The target is a PadR family transcription regulator.

Target sequence: MDDLTGFQRDLLVVAAGLDTPNGLDIKSDLETYYTGNINHGRLYPNLDTLVDKGLLEKTKADERTNHYLLTDRGKRELQSRREWEDQYVPTPADDSDGHPTARN

Starting nanobody, numbered sequentially along the chain: QVQLVESGGGLVQAGDSLRLSCAASGRTFIGGAMAWFRQAPGKEREFVAAIQWLFGDTYYADSVRGRFTISKDNAKNTVNLRMNSLKSEDTAIYYCAAARSSRRLDPSDESSYNYWGQGTQVTVSS

The two are predicted to dock like this:
């Protein structure tokens, strides 16, 4: 995680939270958080970097589309990052009101 | 396709403990969640507990909090529900459920879950 750019970390987080995403799914979802658009020339080289680092696996969805799936290593890196972050910015405790609250 | 298979149900006495397991077979979702719901005769199905697969965050209905513990085994792609201090009102068919995505998942909402098991009966006699 320390060898990734902020953009690459954000791509990894979004890919981990989506069901079998392709590149456009990741782009579209991250753009709901970002204030600007993510162009094609920024998106795919950074996804490929995550694949090269073994954090994502690129698999063929159809003849023209790839899925980007979190690897076991990618999973462990995200888990470790969250544990580290919690030392400084703790995740709020789950409030009991009869039902859990999911926030992402 | 994902198949969910529950096991561990049975007949027990009030105060006993029981452990349910749910194995996910087939594929390939990593970033989702797994949950237990239950349905007593003549009642609507209700949320029991959930666990997010990636981070292990857990969620419980108030009626089971402190008595039930949900846990996961990443290597076996399974989720367990340890049920302690069982009561007659815990009698139900227990269903395993899975969501393939954690994005904006509401753990207690049935519509958040894409896959469901066949259910396993738990009967608590007093």
């Amino acid at each position: 995680m320390d060898d990734l750019t902020g953009f690459q970390r954000d791509l990894l987080v979004v890919a981990a939270g989506l069901d079998t995403p392709n590149g456009l799914d990741i782009k579209s979802d991250l753009e709901t958080y970002y204030t600007g658009n993510i162009n094609h020339g920024r998106l795919y080289p950074n996804l490929d970097t995550l694949v090269d680092k073994g954090l994502l696996e690129k698999t063929k969805a159809d003849e023209r589309t790839n899925h980007y799936l979190l690897t076991d290593r990618g999973k462990r890196e995200l888990q470790s990052r969250r544990e580290w972050e919690d030392q400084y910015v703790p995740t709020p405790a789950d409030d009991s009101d009869g039902h859990p609250t999911a926030r992402n | 396709q994902v198949q969910l298979v529950e096991s561990g149900g049975g007949l027990v006495q009030a105060g006993d403990s029981l452990r349910l397991s749910c194995a996910a077979s087939g594929r390939t979702f990593i970033g989702g969640a797994m949950a237990w719901f239950r349905q007593a005769p003549g009642k609507e199905r209700e949320f029991v507990a959930a666990i997010q697969w990636l981070f292990g965050d857990t969620y419980y209905a108030d009626s089971v909090r402190g008595r039930f513990t949900i846990s996961k085994d990443n290597a076996k792609n399974t989720v367990n529900l340890r049920m302690n201090s069982l009561k007659s009102e815990d009698t139900a068919i227990y269903y395993c459920a899975a969501a393939r995505s954690s994005r904006r998942l509401d753990p207690s909402d049935e519509s958040s879950y894409n896959y469901w098991g066949q259910g396993t009966q738990v009967t608590v006699s007093s």

All structures and binding changes here are computed by a model, not measured.

## Variant 1: D57E

Problem: In the binder's CDR2, D57 forms a salt bridge with target R82. What does lengthening it with D57E do?

Solution: Predicted affinity falls sharply, and the model finds no reliable binding arrangement. The charge is unchanged, so the extra methylene probably leaves the carboxylate badly placed for R82. The starting design remains the incumbent, the best so far.

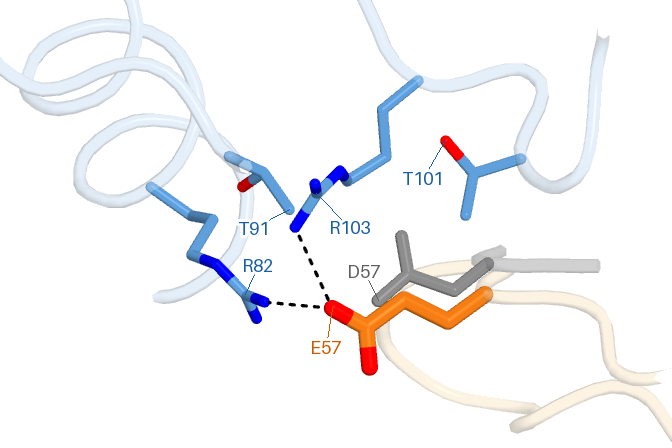
D57E near target R82, with the old side chain gray, the new one orange and target residues blue. Here and below, any dashes link polar atoms that lie close in one sampled model; the discussion ignores those that don't recur across predictions.

## Variant 2: D57W+R104Y

Problem: Binder D57 pairs with target R82, while R104 in CDR3 grazes target T32. How does D57W+R104Y fare?

Solution: It is predicted to bind far more weakly, with no dependable placement, and is dropped. Losing the salt bridge is a plausible cause, though R104Y may share the blame.

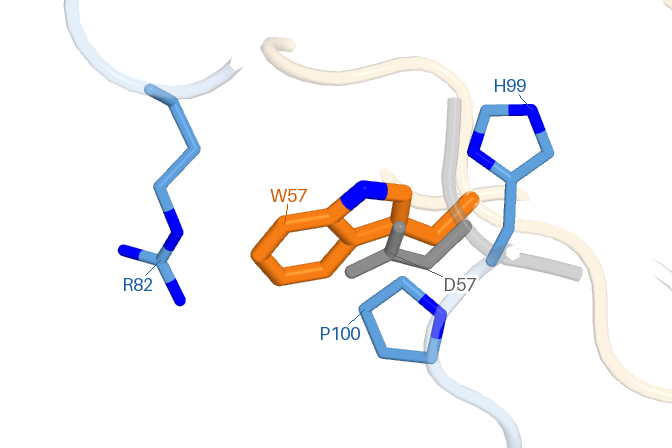
D57W with target R82, H99 and P100.

## Variant 3: P107F

Problem: P107 in CDR3 rests against target P100. What follows from P107F?

Solution: Predicted affinity is about the same, so the incumbent stays. F107 only brushes target T101, and binder R27 gains a hydrogen bond to target T20. The proline contact seems dispensable.

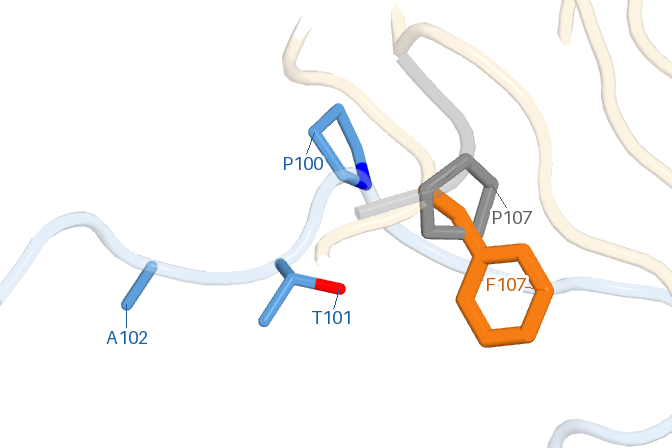
P107F with target P100, T101 and A102.

## Variant 4: I30W

Problem: I30 in CDR1 lies against target L70. Does the larger ring of I30W matter?

Solution: Hardly: predicted binding holds level, and I30 stays. W30 contacts both L70 and K75 of the target, but the added nonpolar surface apparently earns little.

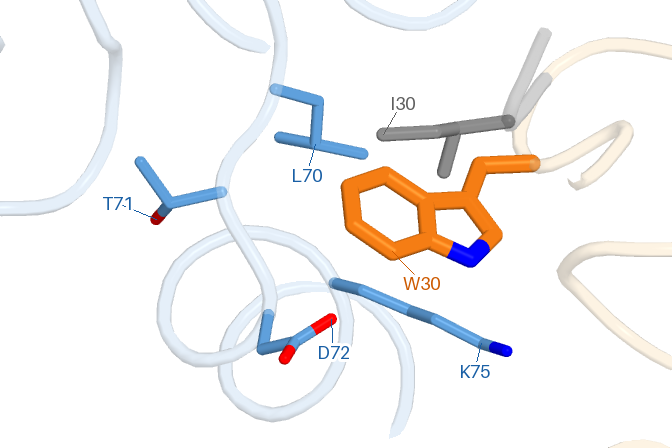
I30W with target L70 and K75.

## Variant 5: L54W

Problem: L54 in CDR2 leans on target K75, and its backbone hydrogen-bonds to target Q79. What is expected of L54W?

Solution: The substitution is computed to be strongly unfavorable and is discarded. No credible complex emerges. Tryptophan may be too bulky to let the loop lie against this target helix.

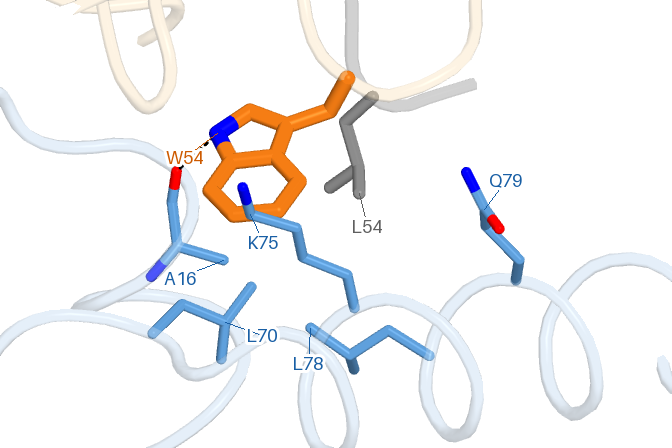
L54W with target K75, L78 and Q79.

## Variant 6: Y59Q

Problem: Y59 in CDR2 sits against target P100. How does Y59Q compare?

Solution: Predicted affinity barely moves, and the incumbent stands. Q59 has no lasting target contact, again suggesting that packing on P100 contributes little.

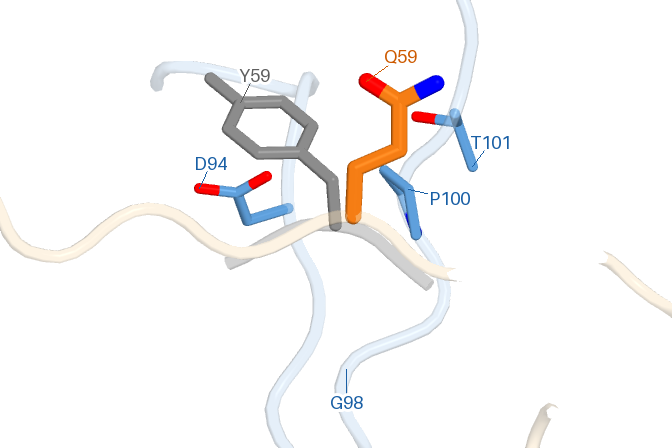
Y59Q with target G98, P100 and T101.

## Variant 7: F55L+S108Y

Problem: F55 in CDR2 packs against target L78, Q79 and R82; S108 in CDR3 skims target H99 and P100. What does F55L+S108Y do?

Solution: Predicted affinity falls steeply, the binder's position becomes uncertain, and neither substitution is kept. Leucine may cover the helix less well than a flat aromatic ring, but the new tyrosine could also interfere.

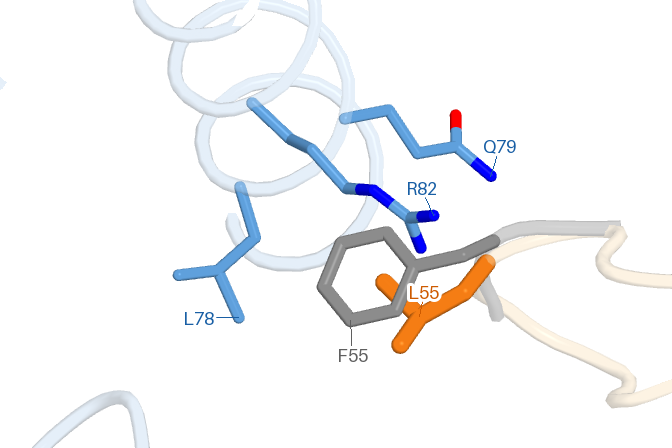
F55L with target L78, Q79 and R82, the variant overlaid on the earlier design's pose.

## Variant 8: Q52R+L105I

Problem: Neither Q52 in CDR2 nor L105 in CDR3 consistently touches the target. What happens with Q52R+L105I?

Solution: The pair is computed to be highly unfavorable and is rejected. The model cannot settle on a complex. Contacts do not explain this; altered loop shape or a positive charge near target R82 are possibilities.

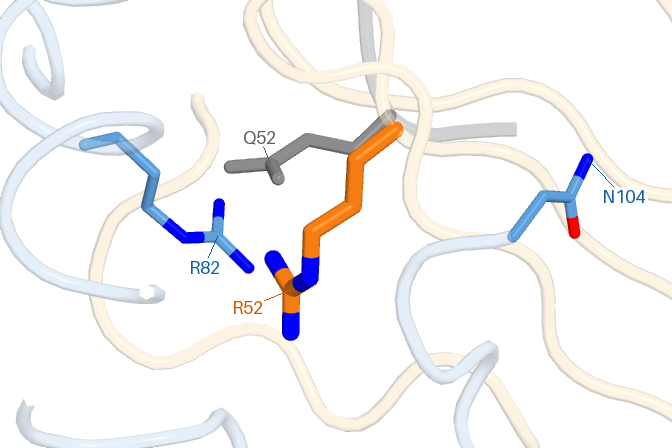
Q52R with target R82 and N104.

## Variant 9: I30D+G31N

Problem: In CDR1, I30 contacts target L70 and G31 lightly touches target A16. How does I30D+G31N fare?

Solution: It is predicted to bind more tightly and becomes the incumbent. The binder shifts, D30 packs and forms a salt bridge with target K75, and N31 meets A16, hydrogen-bonding to its backbone. Binder Y59 also reaches target A102. Polar pairing probably suits this patch, though this variant cannot divide the credit.

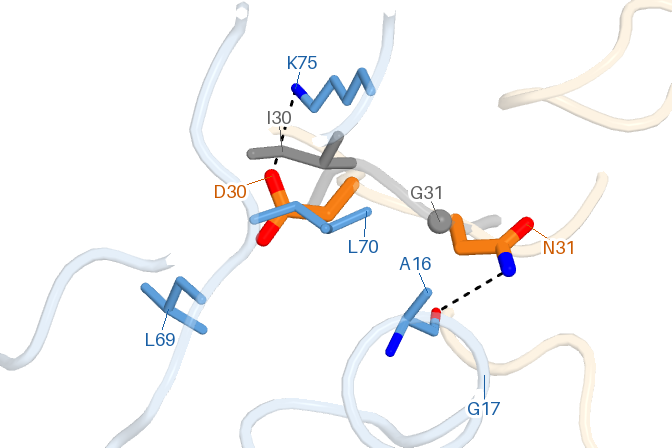
I30D+G31N with target A16, L70 and K75.

## Variant 10: W53M

Problem: W53 in CDR2 makes no stable target contact. What is the effect of W53M?

Solution: Predicted affinity rises, and M53 joins the incumbent. It makes no stable contact either. Meanwhile, binder Y59 loses target T101 and A102, and binder S102 loses its backbone hydrogen bond to target G17. The contacts leave the gain unexplained.

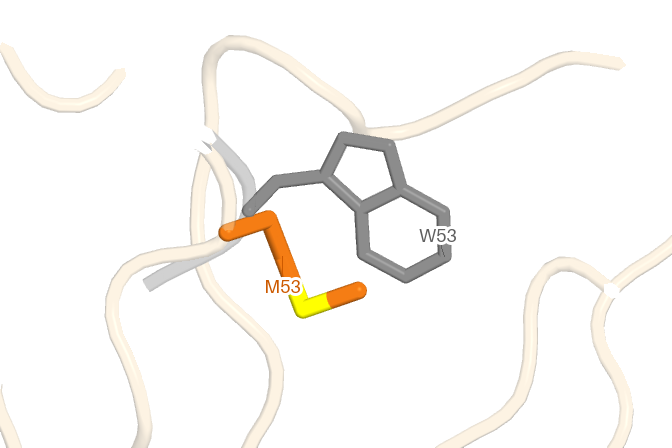
W53M, with no target residue close enough to draw.

## Variant 11: D30I

Problem: Binder D30 lies against target K75 in a salt bridge. What if D30I restores the original residue?

Solution: The reversion is predicted to bind more weakly, so D30 stays. I30 finds no steady partner. Because N31 is retained, this suggests that the aspartate's charge pairing has value of its own.

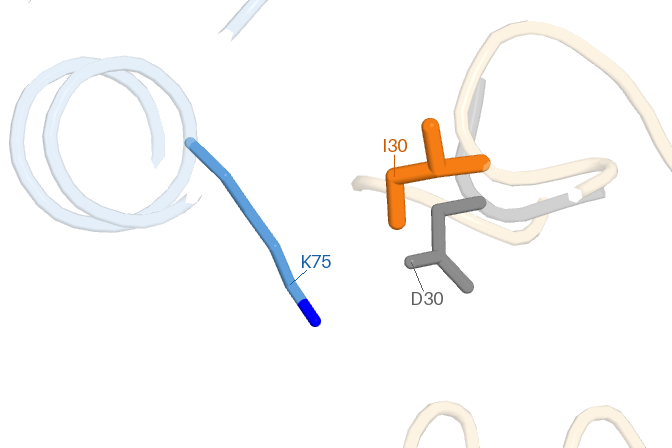
D30I with target K75.

## Variant 12: F55S+S101F

Problem: Binder F55 covers target L78, Q79 and R82, and S101 in CDR3 hydrogen-bonds to the backbone of target G17. How does F55S+S101F compare?

Solution: Predicted affinity falls drastically, with no trustworthy pose, and the incumbent holds. Serine lacks the ring's packing surface, while phenylalanine lacks the hydroxyl for G17. Either loss could be responsible.

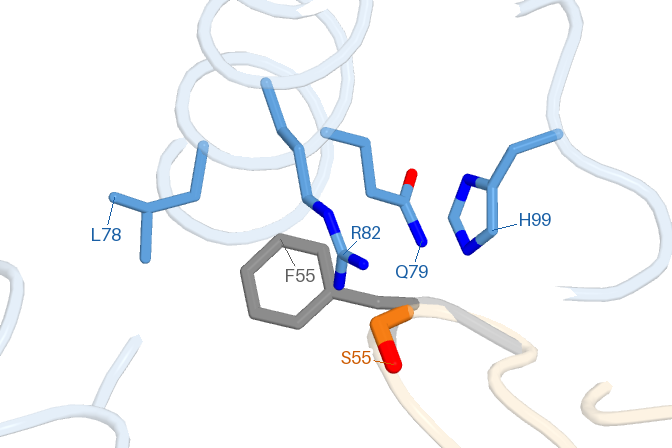
F55S with target L78, Q79 and R82, the variant overlaid on the earlier design's pose.

## Variant 13: D106R

Problem: D106 in CDR3 has no regular target partner. What does reversing its charge with D106R do?

Solution: The change is computed to be neutral and is not adopted. R106 also stays clear of the target, which may explain the tolerance. The binder moves, and its S101 trades the hydrogen bond to target G17 for packing on target L18.

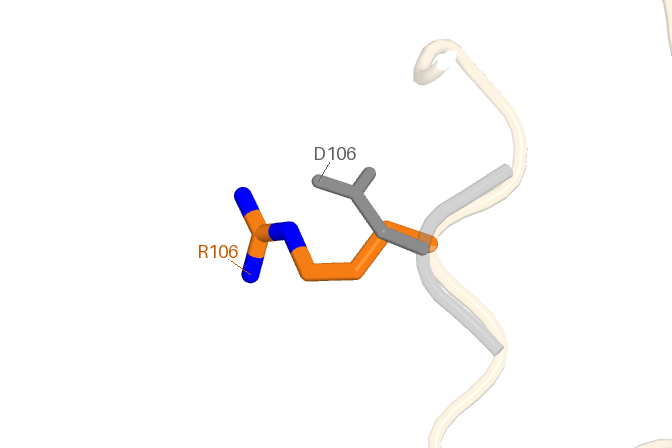
D106R, with no target residue within drawing range.

## Variant 14: T58E

Problem: T58 in CDR2 grazes target D94. How is T58E expected to affect binding?

Solution: Predicted affinity is essentially unchanged, and T58 remains. E58 only brushes target D94 and N104, probably too lightly for its charge to matter.

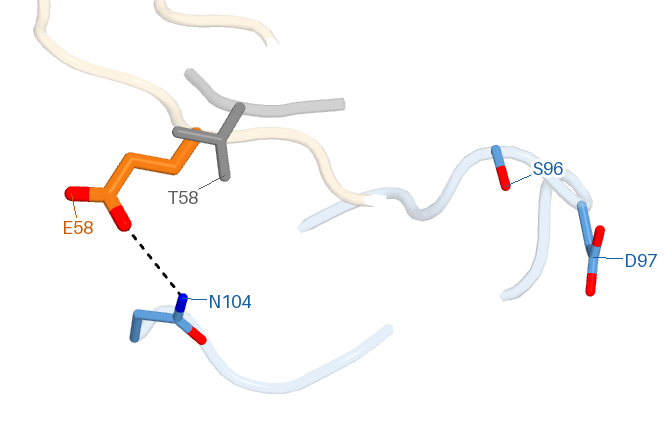
T58E with target S96, D97 and N104.

## Variant 15: N31I

Problem: In the incumbent, N31 only lightly touches target A16, L70 and K75. What follows from N31I?

Solution: The substitution is computed to be unfavorable, so N31 stays. I31 holds no contact, and the binder shifts: its F29 meets target L69, its R27 loses a salt bridge to target D19, and its D30 approaches that same negative residue. Asparagine may help position CDR1 so that its charges are well matched.

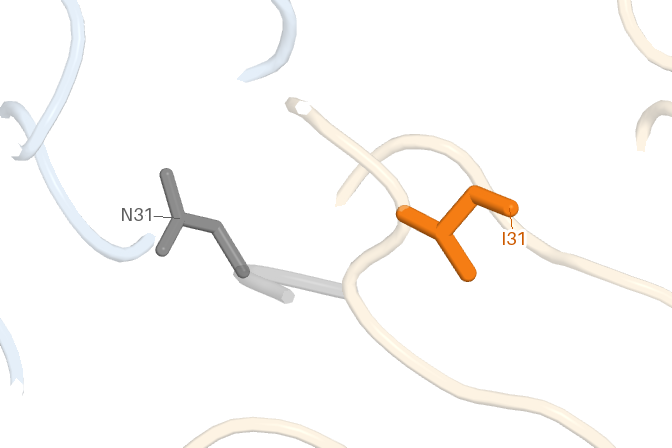
N31I, with the old binder overlaid on the new pose and no target residue close enough to draw.

## Variant 16: A99T

Problem: A99 in CDR3 has no persistent target contact. What does A99T do?

Solution: Predicted affinity rises, making this the incumbent. T99 also stays off the target, but binder R100 gains a hydrogen bond to target T20, and binder S102 recovers its backbone bond to target G17. The branched side chain may steady the loop.

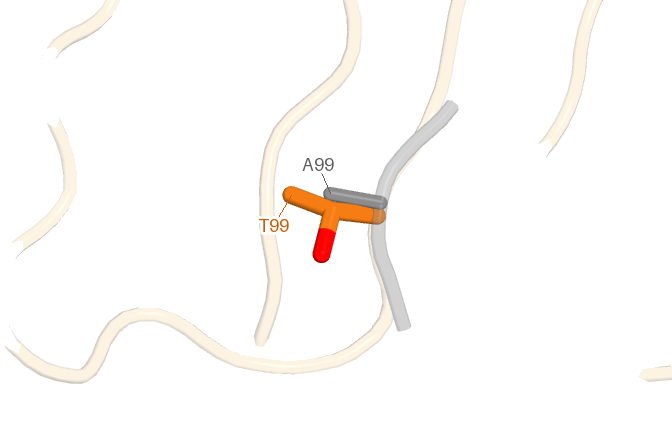
A99T, with no target residue near enough to show.

## Variant 17: D30W+S108V

Problem: Binder D30 pairs with target K75, and S108 now hydrogen-bonds to the backbone of target D97. How does D30W+S108V fare?

Solution: It is predicted to bind more weakly and is set aside. In a shifted pose, W30 packs against target L70 and K75 without a salt bridge, V108 loses touch, and binder N31 hydrogen-bonds to target A16's backbone. Either lost polar interaction could account for the decline.

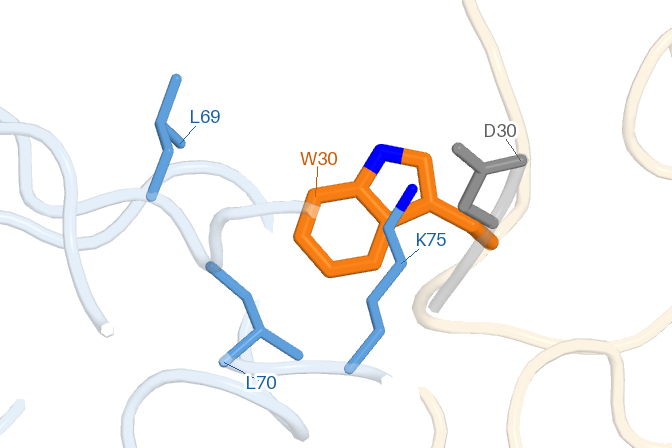
D30W with target L69, L70 and K75.

## Variant 18: R100K

Problem: R100 in CDR3 packs and forms a salt bridge with target D19, and hydrogen-bonds to target T20. What does R100K, which keeps the charge, do?

Solution: Predicted affinity falls, and R100 stays. K100 preserves the D19 contacts but misses T20, while binder N31 gains a hydrogen bond to target A16's backbone. Arginine's broad guanidinium group likely serves two neighbors better than lysine's single amine.

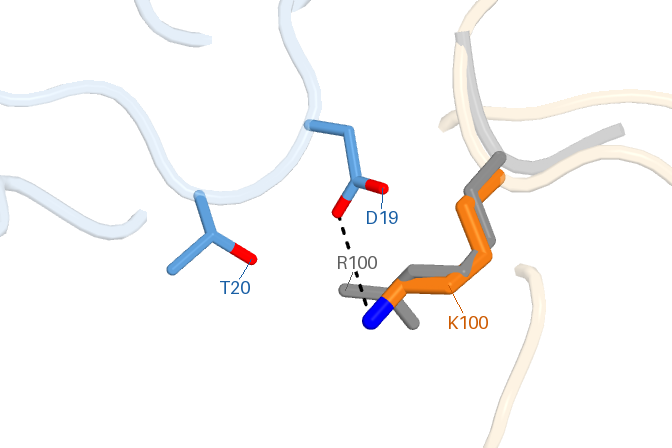
R100K with target D19 and T20.

## What the predictions favor

The best design is variant 16, carrying I30D+G31N+W53M+A99T. It is predicted to bind far more tightly than the starting design, with a confidently modelled interface.

Its sequence: QVQLVESGGGLVQAGDSLRLSCAASGRTFDNGAMAWFRQAPGKEREFVAAIQMLFGDTYYADSVRGRFTISKDNAKNTVNLRMNSLKSEDTAIYYCAATRSSRRLDPSDESSYNYWGQGTQVTVSS

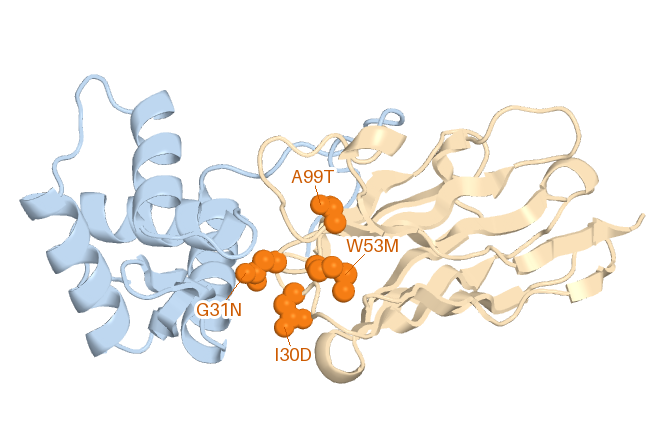
The whole final complex, target pale blue and binder pale orange, with side chains that differ from the start as orange spheres.

Along the target helix from K75 to R82, the predictions favor short acids at binder positions 30 and 57, pairing with K75 and R82. Between them, L54 and F55 supply nonpolar packing. Leucine is preferred to tryptophan at 54; the aromatic ring at 55 looks important, though it is never replaced alone.

At the target's G17 to T20 loop, they favor arginine at binder position 100, reaching both D19 and T20. Binder S101, S102 and R103 hydrogen-bond to G17's backbone, and R103 also pairs with target D29. Binder N31, M53 and T99 are favored despite little direct contact.

Farther along the target, binder R65, D62 and S108 hydrogen-bond to D95, S96 and D97 respectively, though none is tested alone. Single substitutions at binder 58, 59, 106 and 107 change little.

The predictions argue against extra bulk at binder 54 or 57, nonpolar replacements for D30 or N31, and assuming that equal charge is enough: both D57E and R100K lower predicted affinity.